User: The target is a CDI immunity protein domain-containing protein from Paenibacillus.

Target sequence: MDYDNEKNRKMVLSYYKVLGDDRFLTILDSYSKAEGYGVEAVWCVFAHEFKSWEEDYFGDTGVIYFFDYPIVPEEESVILDNEVFIKYLKEASAEYLTRHPDQLATVEDYIIRIEKEFVSN

Starting antibody Fv, numbered sequentially along each chain: VH: QVQLVQSGAEVKKPGASVKVSCKASGYYFSFYSAHWVRQAPGQGLEWMGRISGILGLLKYAPRLQDRVTMTRDTSTSTVYMELSSLRSEDTAVYYCARSPVHEPPGEYWGQGTTVTVSS VL: DVVMTQSPLSLPVTLGQPASISCKSSQSVLNDEGINLLNWFQQRPGQSPRRLIYEASNRDSGVPDRFSGSGSGTDFTLKISRVEAEDVGVYYCMQHKYDPSTFGQGTRLEIK

Predicted structure:
């Protein structure tokens, strides 16, 4: 499965845009604890948060982003592996930092911790 | 508070179709799967199928898969079950139920919809 | 399909006495994570079913502690420590490890 494509990228970046800059560091903090984040009908949920017998289980690793009514007229979702998740998170972080350059050290620390949670080496 | 309210009773002739609705309230609709279960008069429970909350994944009981269609409309928080080519054996009370995705408590059932198939 | 076999099918009980219902599955419903995918339901006369027990032994919210579930793999038991008048109804076990989910035939509990 090719998770890295323009449709997926745009949808994932829209998640961060819809939630807004005032939530961005809260999102990073949740991810650093291996927890997803969402408000109303806009969500990010990690694969490990599903039990393997749940109907929406999509595997042992990765993440799902989804938008639901009323944020969108029809529900939309994207599943990513951890590698593409980190790639798009870094893109969103770079965009955030153009608006909040004083947060560079904080964001970089979060990204390091999040990589440890989701990318084993 | 969680509620599942089903559409009213139906009387159908053999060969017809029926579409039963189940409107949910009191919870975030997409975090829960919906199931359909039926009960013929004086009989036990028969699982008919499910539609998952986030991905909309469908699974039908094999004996019904050629005749059953389950759909949902997240804008109205409603799930639907349509059964075609009705037979007298399809006379039953049809229940919708939700099941939890993450948290253990909270399975809820609709009040049931009586479907009578008579010639 | 996994066959769920309940016994007894009819269970007259004296008020205040214990009751026990057996459920046996034709295949193990214990998953690779050590969880039994087995539920118990109560259906009071004229009502929709209500889940009492999930994962073989966990009581659902609002279920009195006189109800308990036990067992693993293929053999399961629902117990009521002291039967009350409101416990009259039909009790079903259900497995959801395998598709299709399947119910036992039901056990009718009555006060004698």

None of these binders has been made or tested, so every structure and effect on binding is a prediction.

What happens in the first step, with heavy G53H and H102F?

Model: The pair is predicted to weaken binding greatly, so the starting design remains the parent, the design that edits are made on. In it, the backbone of heavy Gly53 hydrogen bonds to target Asp56, and heavy His102 rests against target Phe50. The variant cannot be placed reliably on the target, leaving no new contacts to read and no way to divide the blame.

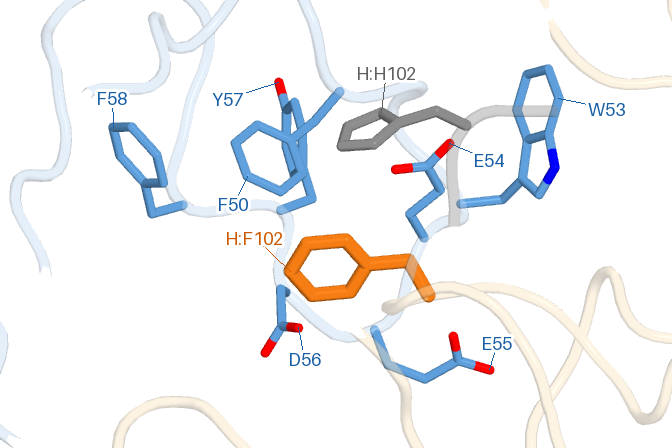
Heavy H102F laid onto the parent's pose, with the old side chain gray, the new one orange and target residues, including Phe50, Trp53 and Glu54, blue. Only one of the repeated predictions is pictured each time, with dashes for its possible hydrogen bonds; the description keeps to bonds found in a majority of the models.

User: What about heavy S30R?

Model: This is a better predicted binder and becomes the parent. Heavy Ser30, in CDR-H1, offers only a hydrogen bond to target Asp68. Arginine forms salt bridges with target Asp68 and Glu75 and lies against Phe66 and Asp68. A long, positive side chain seems to suit this acidic patch, even though light Glu55 loses its salt bridge to target Lys51.

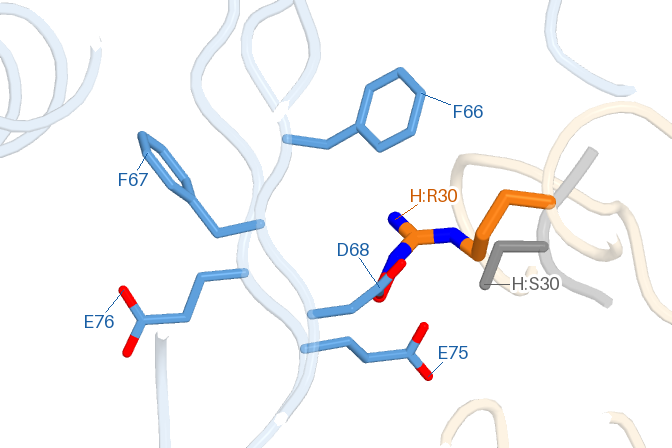
Heavy S30R beside target Phe66, Asp68 and Glu75.

User: And heavy R30I, at the same position?

Model: Isoleucine is predicted to weaken binding, so the arginine stays. Both salt bridges go, and the short, branched hydrocarbon finds no lasting contact. Nearby heavy Tyr28 also loses its hold on target Trp43, Phe66 and Asp68, suggesting that the edit unsettles more of the loop.

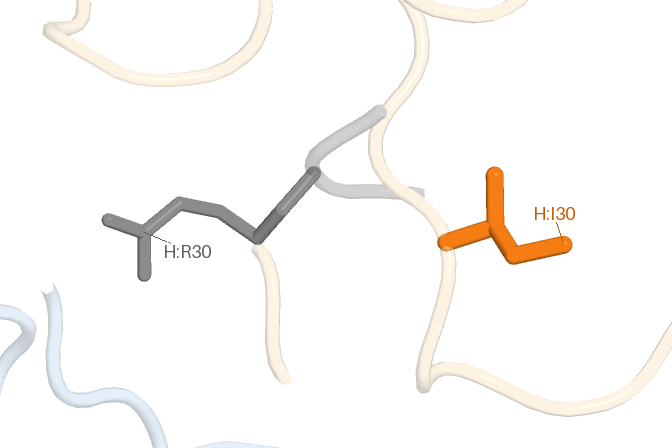
Heavy R30I, with the parent laid onto the new pose and no target residue close enough to draw.

User: How does heavy S33Y fare?

Model: Predicted binding is about the same, and the parent is kept. The serine's hydrogen bond to target Glu55 gives way to a tyrosine that leans on that residue and bonds to its backbone. Heavy Tyr28 and Leu57 gain packing while heavy Ser52 loses some, with no evident net benefit.

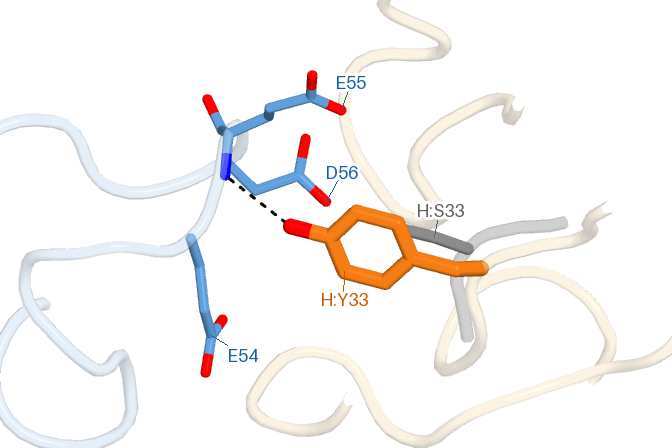
Heavy S33Y near target Glu54, Glu55 and Asp56.

User: The next step pairs heavy Y28I with I54R. What is the result?

Model: By the model, this variant is far less likely to bind, and it is dropped. In the parent, heavy Tyr28 sits against target Trp43 and Phe66 and hydrogen bonds to Asp68, while heavy Ile54 meets target Phe50, Asp56 and Phe66. No dependable pose emerges for the variant. Losing an aromatic ring or putting a charge among phenylalanines could each be costly.

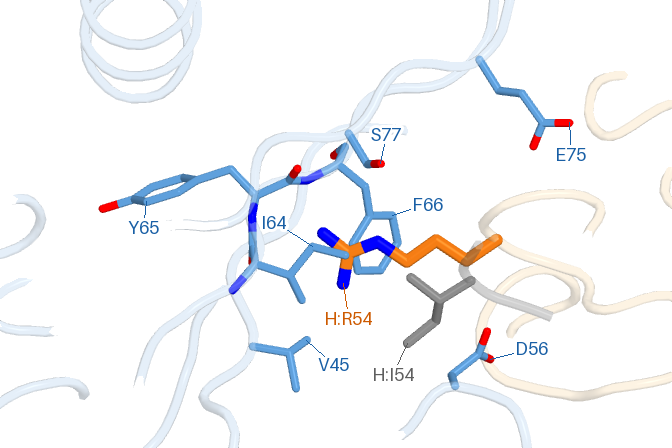
Heavy I54R laid onto the parent's pose, near target Val45, Asp56, Ile64 and Phe66.

User: What does heavy H102S do?

Model: It leaves predicted binding essentially unchanged and is not carried forward. In this parent, heavy His102 of CDR-H3 touches target Glu49 and hydrogen bonds to its backbone. Serine keeps no stable contact, but heavy Glu103 gains a salt bridge to target Lys51, which may compensate.

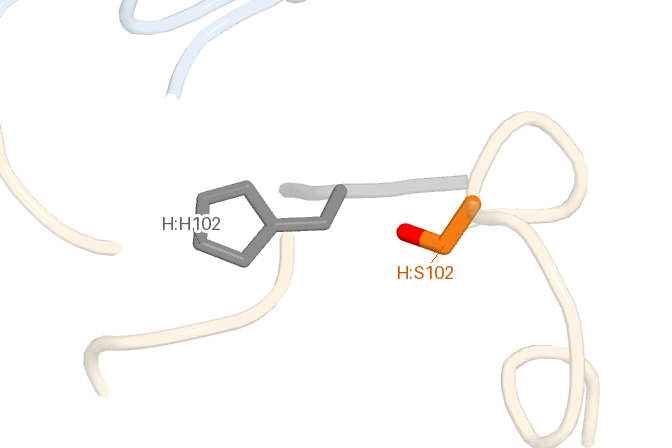
Heavy H102S, with the parent laid onto the new pose and no target residue near enough to show.

User: And heavy R30V together with light E33L?

Model: The result is a far poorer predicted binder, so neither edit is kept. They remove the salt bridges of heavy Arg30 and replace light Glu33, which hydrogen bonds to target Ser52 and touches Trp53. The variant's placement is too uncertain to show new contacts. Valine resembles the unfavorable isoleucine at heavy position 30, but the light edit may contribute too.

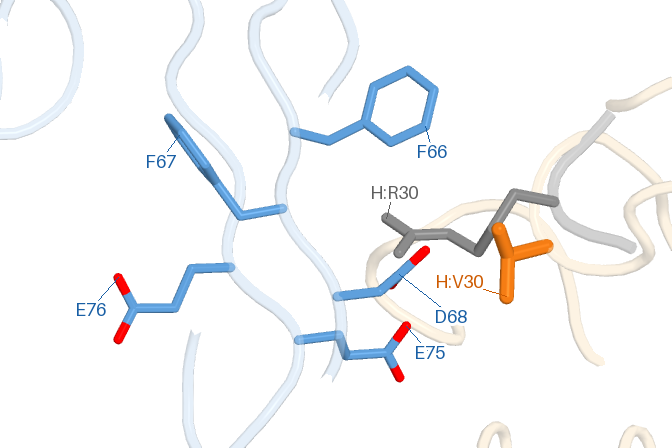
Heavy R30V laid onto the parent's pose, near target Phe66, Asp68 and Glu75.

User: What comes of heavy Y28F and F31W?

Model: The variant is about as likely to bind as the parent, by the model, so the parent stands. Heavy Phe28 gives up the tyrosine's hydrogen bond to target Asp68, but keeps Trp43 and Phe66 and adds Glu40. Heavy Trp31 holds the same two target rings as the phenylalanine it replaces and also reaches Val45. This patch appears to accept some exchange of aromatic side chains.

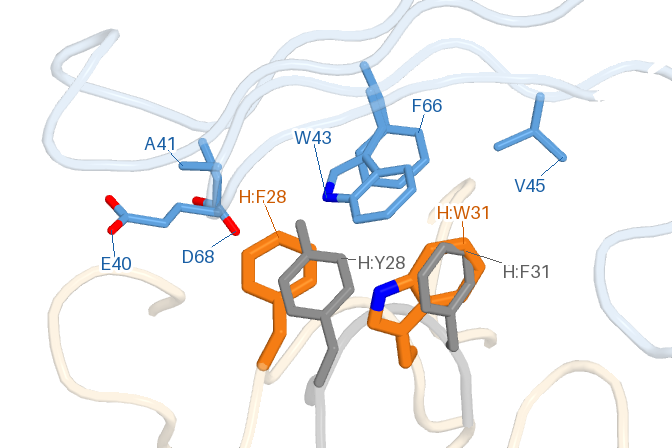
Heavy Y28F and F31W with target Glu40, Trp43, Val45, Phe66 and Asp68.

User: How about heavy Y28W with R30S?

Model: Together they are predicted to weaken binding sharply, and both are discarded. The arginine's salt bridges and the tyrosine's hydroxyl are gone, and no trustworthy pose remains. The variant differs from the starting design, which does have a defined interface, only by heavy Trp28. That suggests the larger ring fits poorly, at least alongside heavy Ser30.

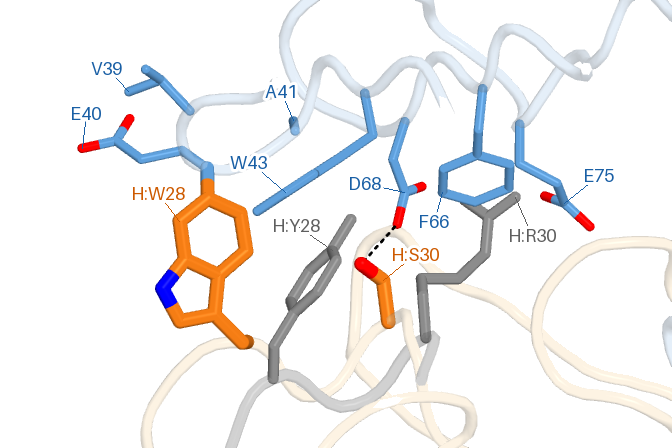
Heavy Y28W and R30S with target Trp43, Phe66, Asp68 and Glu75.

User: What follows from heavy V101S and H102N?

Model: This is a poorer predicted binder, and the parent is retained. Heavy Val101 rests on target Phe50, whereas serine only grazes that loop. Heavy Asn102 lacks the histidine's contacts with target Glu49 and merely brushes Glu54. Light Glu33 also loses its hydrogen bond to target Ser52. The smaller polar pair probably covers this surface less well, though their effects cannot be separated.

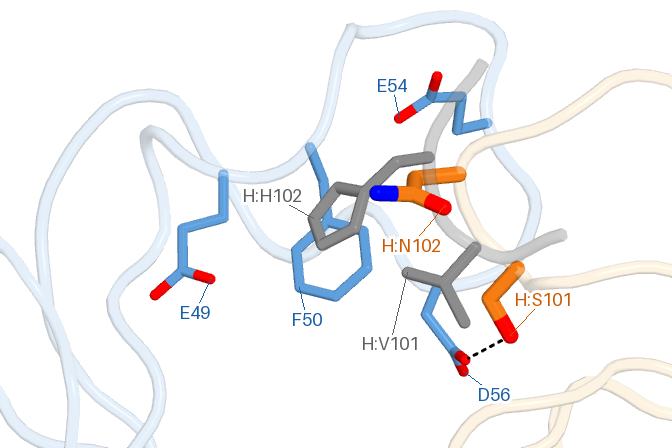
Heavy V101S and H102N near target Glu49, Phe50, Glu54 and Asp56.

User: And heavy S52T with light S101Y?

Model: These edits are predicted to strengthen binding, and both pass into the parent. Heavy Thr52 preserves the serine's packing against target Glu55 and hydrogen bond to Asp56. Light Ser101, in CDR-L3, has no lasting contact, but the longer tyrosine hydrogen bonds to target Glu55.

Elsewhere, heavy Tyr28 gains target Ala41, heavy Ile54 gains target Ile64, and heavy His102 hydrogen bonds to target Glu54. Heavy Ser33 loses its bond to target Glu55, and heavy Val101 leaves target Phe50. Neither edit can be credited alone.

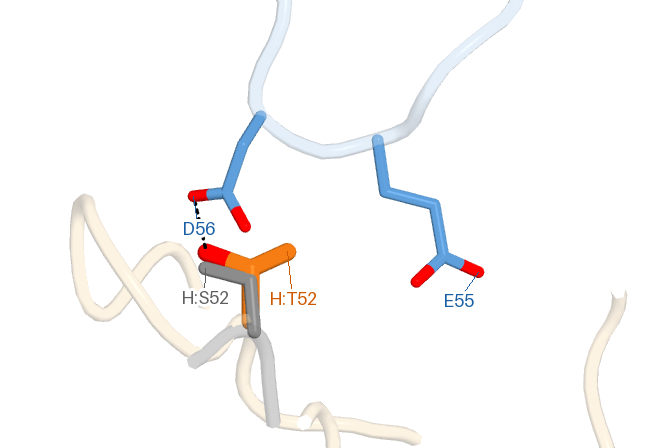
Heavy S52T beside target Glu55 and Asp56.

User: What is the effect of heavy L55Y?

Model: Binding becomes much less likely, by the model, so leucine stays. Heavy Leu55 lies against target Asp56 and hydrogen bonds to it through the backbone, as its CDR-H2 neighbors Gly53 and Ile54 do. The bulkier tyrosine may disturb that arrangement, but there is no reliable pose to confirm it.

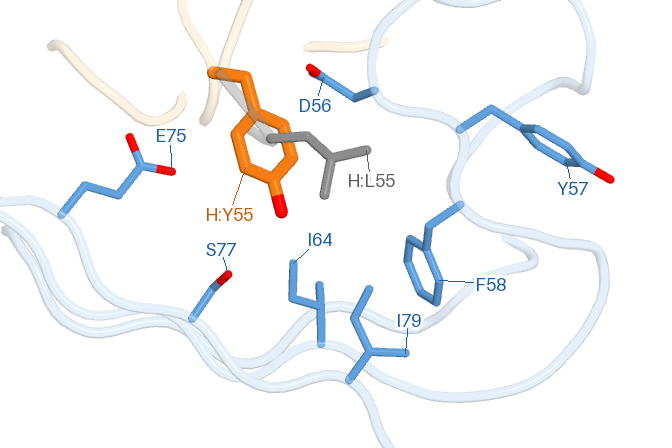
Heavy L55Y among target Asp56, Phe58, Ile64 and Ile79.

User: What about heavy H102A?

Model: Alanine makes a much poorer predicted binder and is not adopted. In the current parent, heavy His102 contacts target Glu49, Phe50 and Glu54, with hydrogen bonds to both glutamates. The variant has no well-defined placement. Serine is tolerated here in an earlier parent, where histidine does less, so the position may have grown in importance. The difference between serine and alanine could also matter.

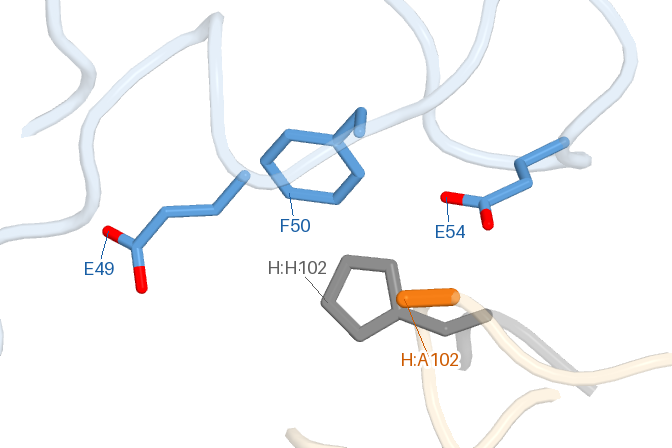
Heavy H102A with target Glu49, Phe50 and Glu54.

User: How does the step with heavy R30Y and S33K turn out?

Model: It is predicted to weaken binding severely, leaving the parent in place. Here heavy Arg30 touches target Phe66, hydrogen bonds to the Phe67 backbone and pairs with Asp68, while heavy Ser33 hardly reaches target Glu55. The variant yields no convincing pose. Losing the charge at heavy position 30 is a plausible cause, but the lysine's share is unknown.

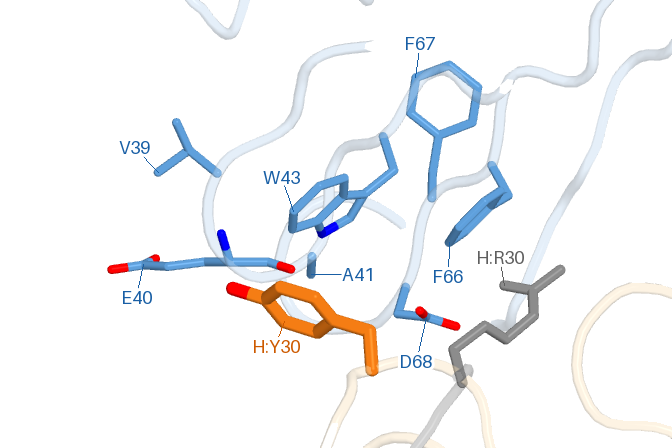
Heavy R30Y laid onto the parent's pose, near target Trp43, Phe66, Phe67 and Asp68.

User: And heavy S33H with light L37F?

Model: This variant is more likely to bind, by the model, and takes over as the parent. Heavy His33 packs against target Glu55, which serine only skims. Light Phe37 keeps the leucine's contact with target Trp53, now ring against ring. Heavy Arg50 loses its salt bridge to target Glu55, so improved packing at one or both sites may outweigh that loss.

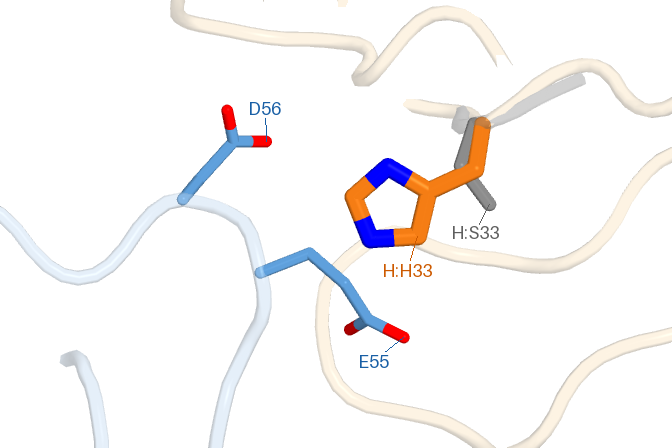
Heavy S33H beside target Glu55 and Asp56.

User: What does heavy R30G do?

Model: Glycine gives a far poorer predicted binder, and the arginine is kept. Without a side chain, it cannot reproduce the packing against target Phe66 or the salt bridges to Asp68 and Glu75. It may also loosen CDR-H1, although the pose is too uncertain to tell.

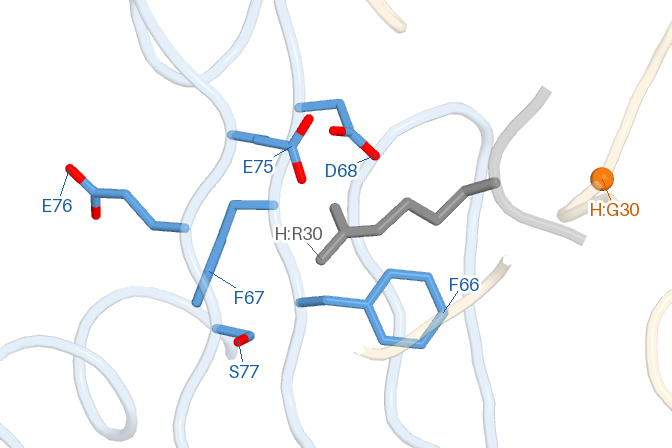
Heavy R30G laid onto the parent's pose, near target Phe66, Asp68 and Glu75.

User: Which design is best overall?

Model: It is the one carrying heavy S30R, S33H and S52T with light L37F and S101Y. It is a far better predicted binder than the start, and its interface is modelled with confidence.

Its sequence: VH: QVQLVQSGAEVKKPGASVKVSCKASGYYFRFYHAHWVRQAPGQGLEWMGRITGILGLLKYAPRLQDRVTMTRDTSTSTVYMELSSLRSEDTAVYYCARSPVHEPPGEYWGQGTTVTVSS VL: DVVMTQSPLSLPVTLGQPASISCKSSQSVLNDEGINFLNWFQQRPGQSPRRLIYEASNRDSGVPDRFSGSGSGTDFTLKISRVEAEDVGVYYCMQHKYDPYTFGQGTRLEIK

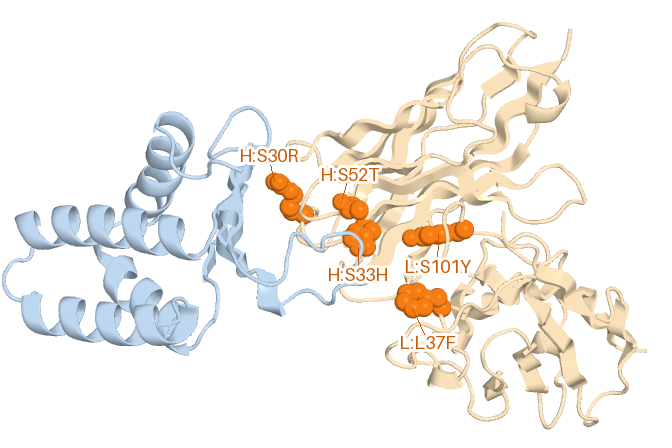
The whole final complex, with the target pale blue, the binder pale orange and side chains that differ from the start as orange spheres.

User: What does this target want from a binder?

Model: The predictions favor arginine at heavy position 30, reaching target Asp68 and Glu75. It is the only gain traced to a single edit, and every variant replacing it fares worse. Beside it, aromatic rings at heavy positions 28 and 31 cover target Trp43 and Phe66.

Around target Asp56, they favor a small hydroxyl side chain at heavy position 52 and the backbone hydrogen bonds of heavy Gly53, Ile54 and Leu55, with the isoleucine supplying hydrophobic packing. Target Glu55 takes packing from heavy His33 and a hydrogen bond from light Tyr101, while target Trp53 takes hydrophobic light Ile35 and Phe37, though the gains at these sites come from paired edits. Heavy His102 provides both a ring and hydrogen bonds across target Glu49, Phe50 and Glu54.

The predictions disfavor tyrosine at heavy position 55, alanine at 102 and probably tryptophan at 28. Heavy His53 and Arg54, and small polar residues at both heavy 101 and 102, also look risky, but that evidence comes only from combined edits.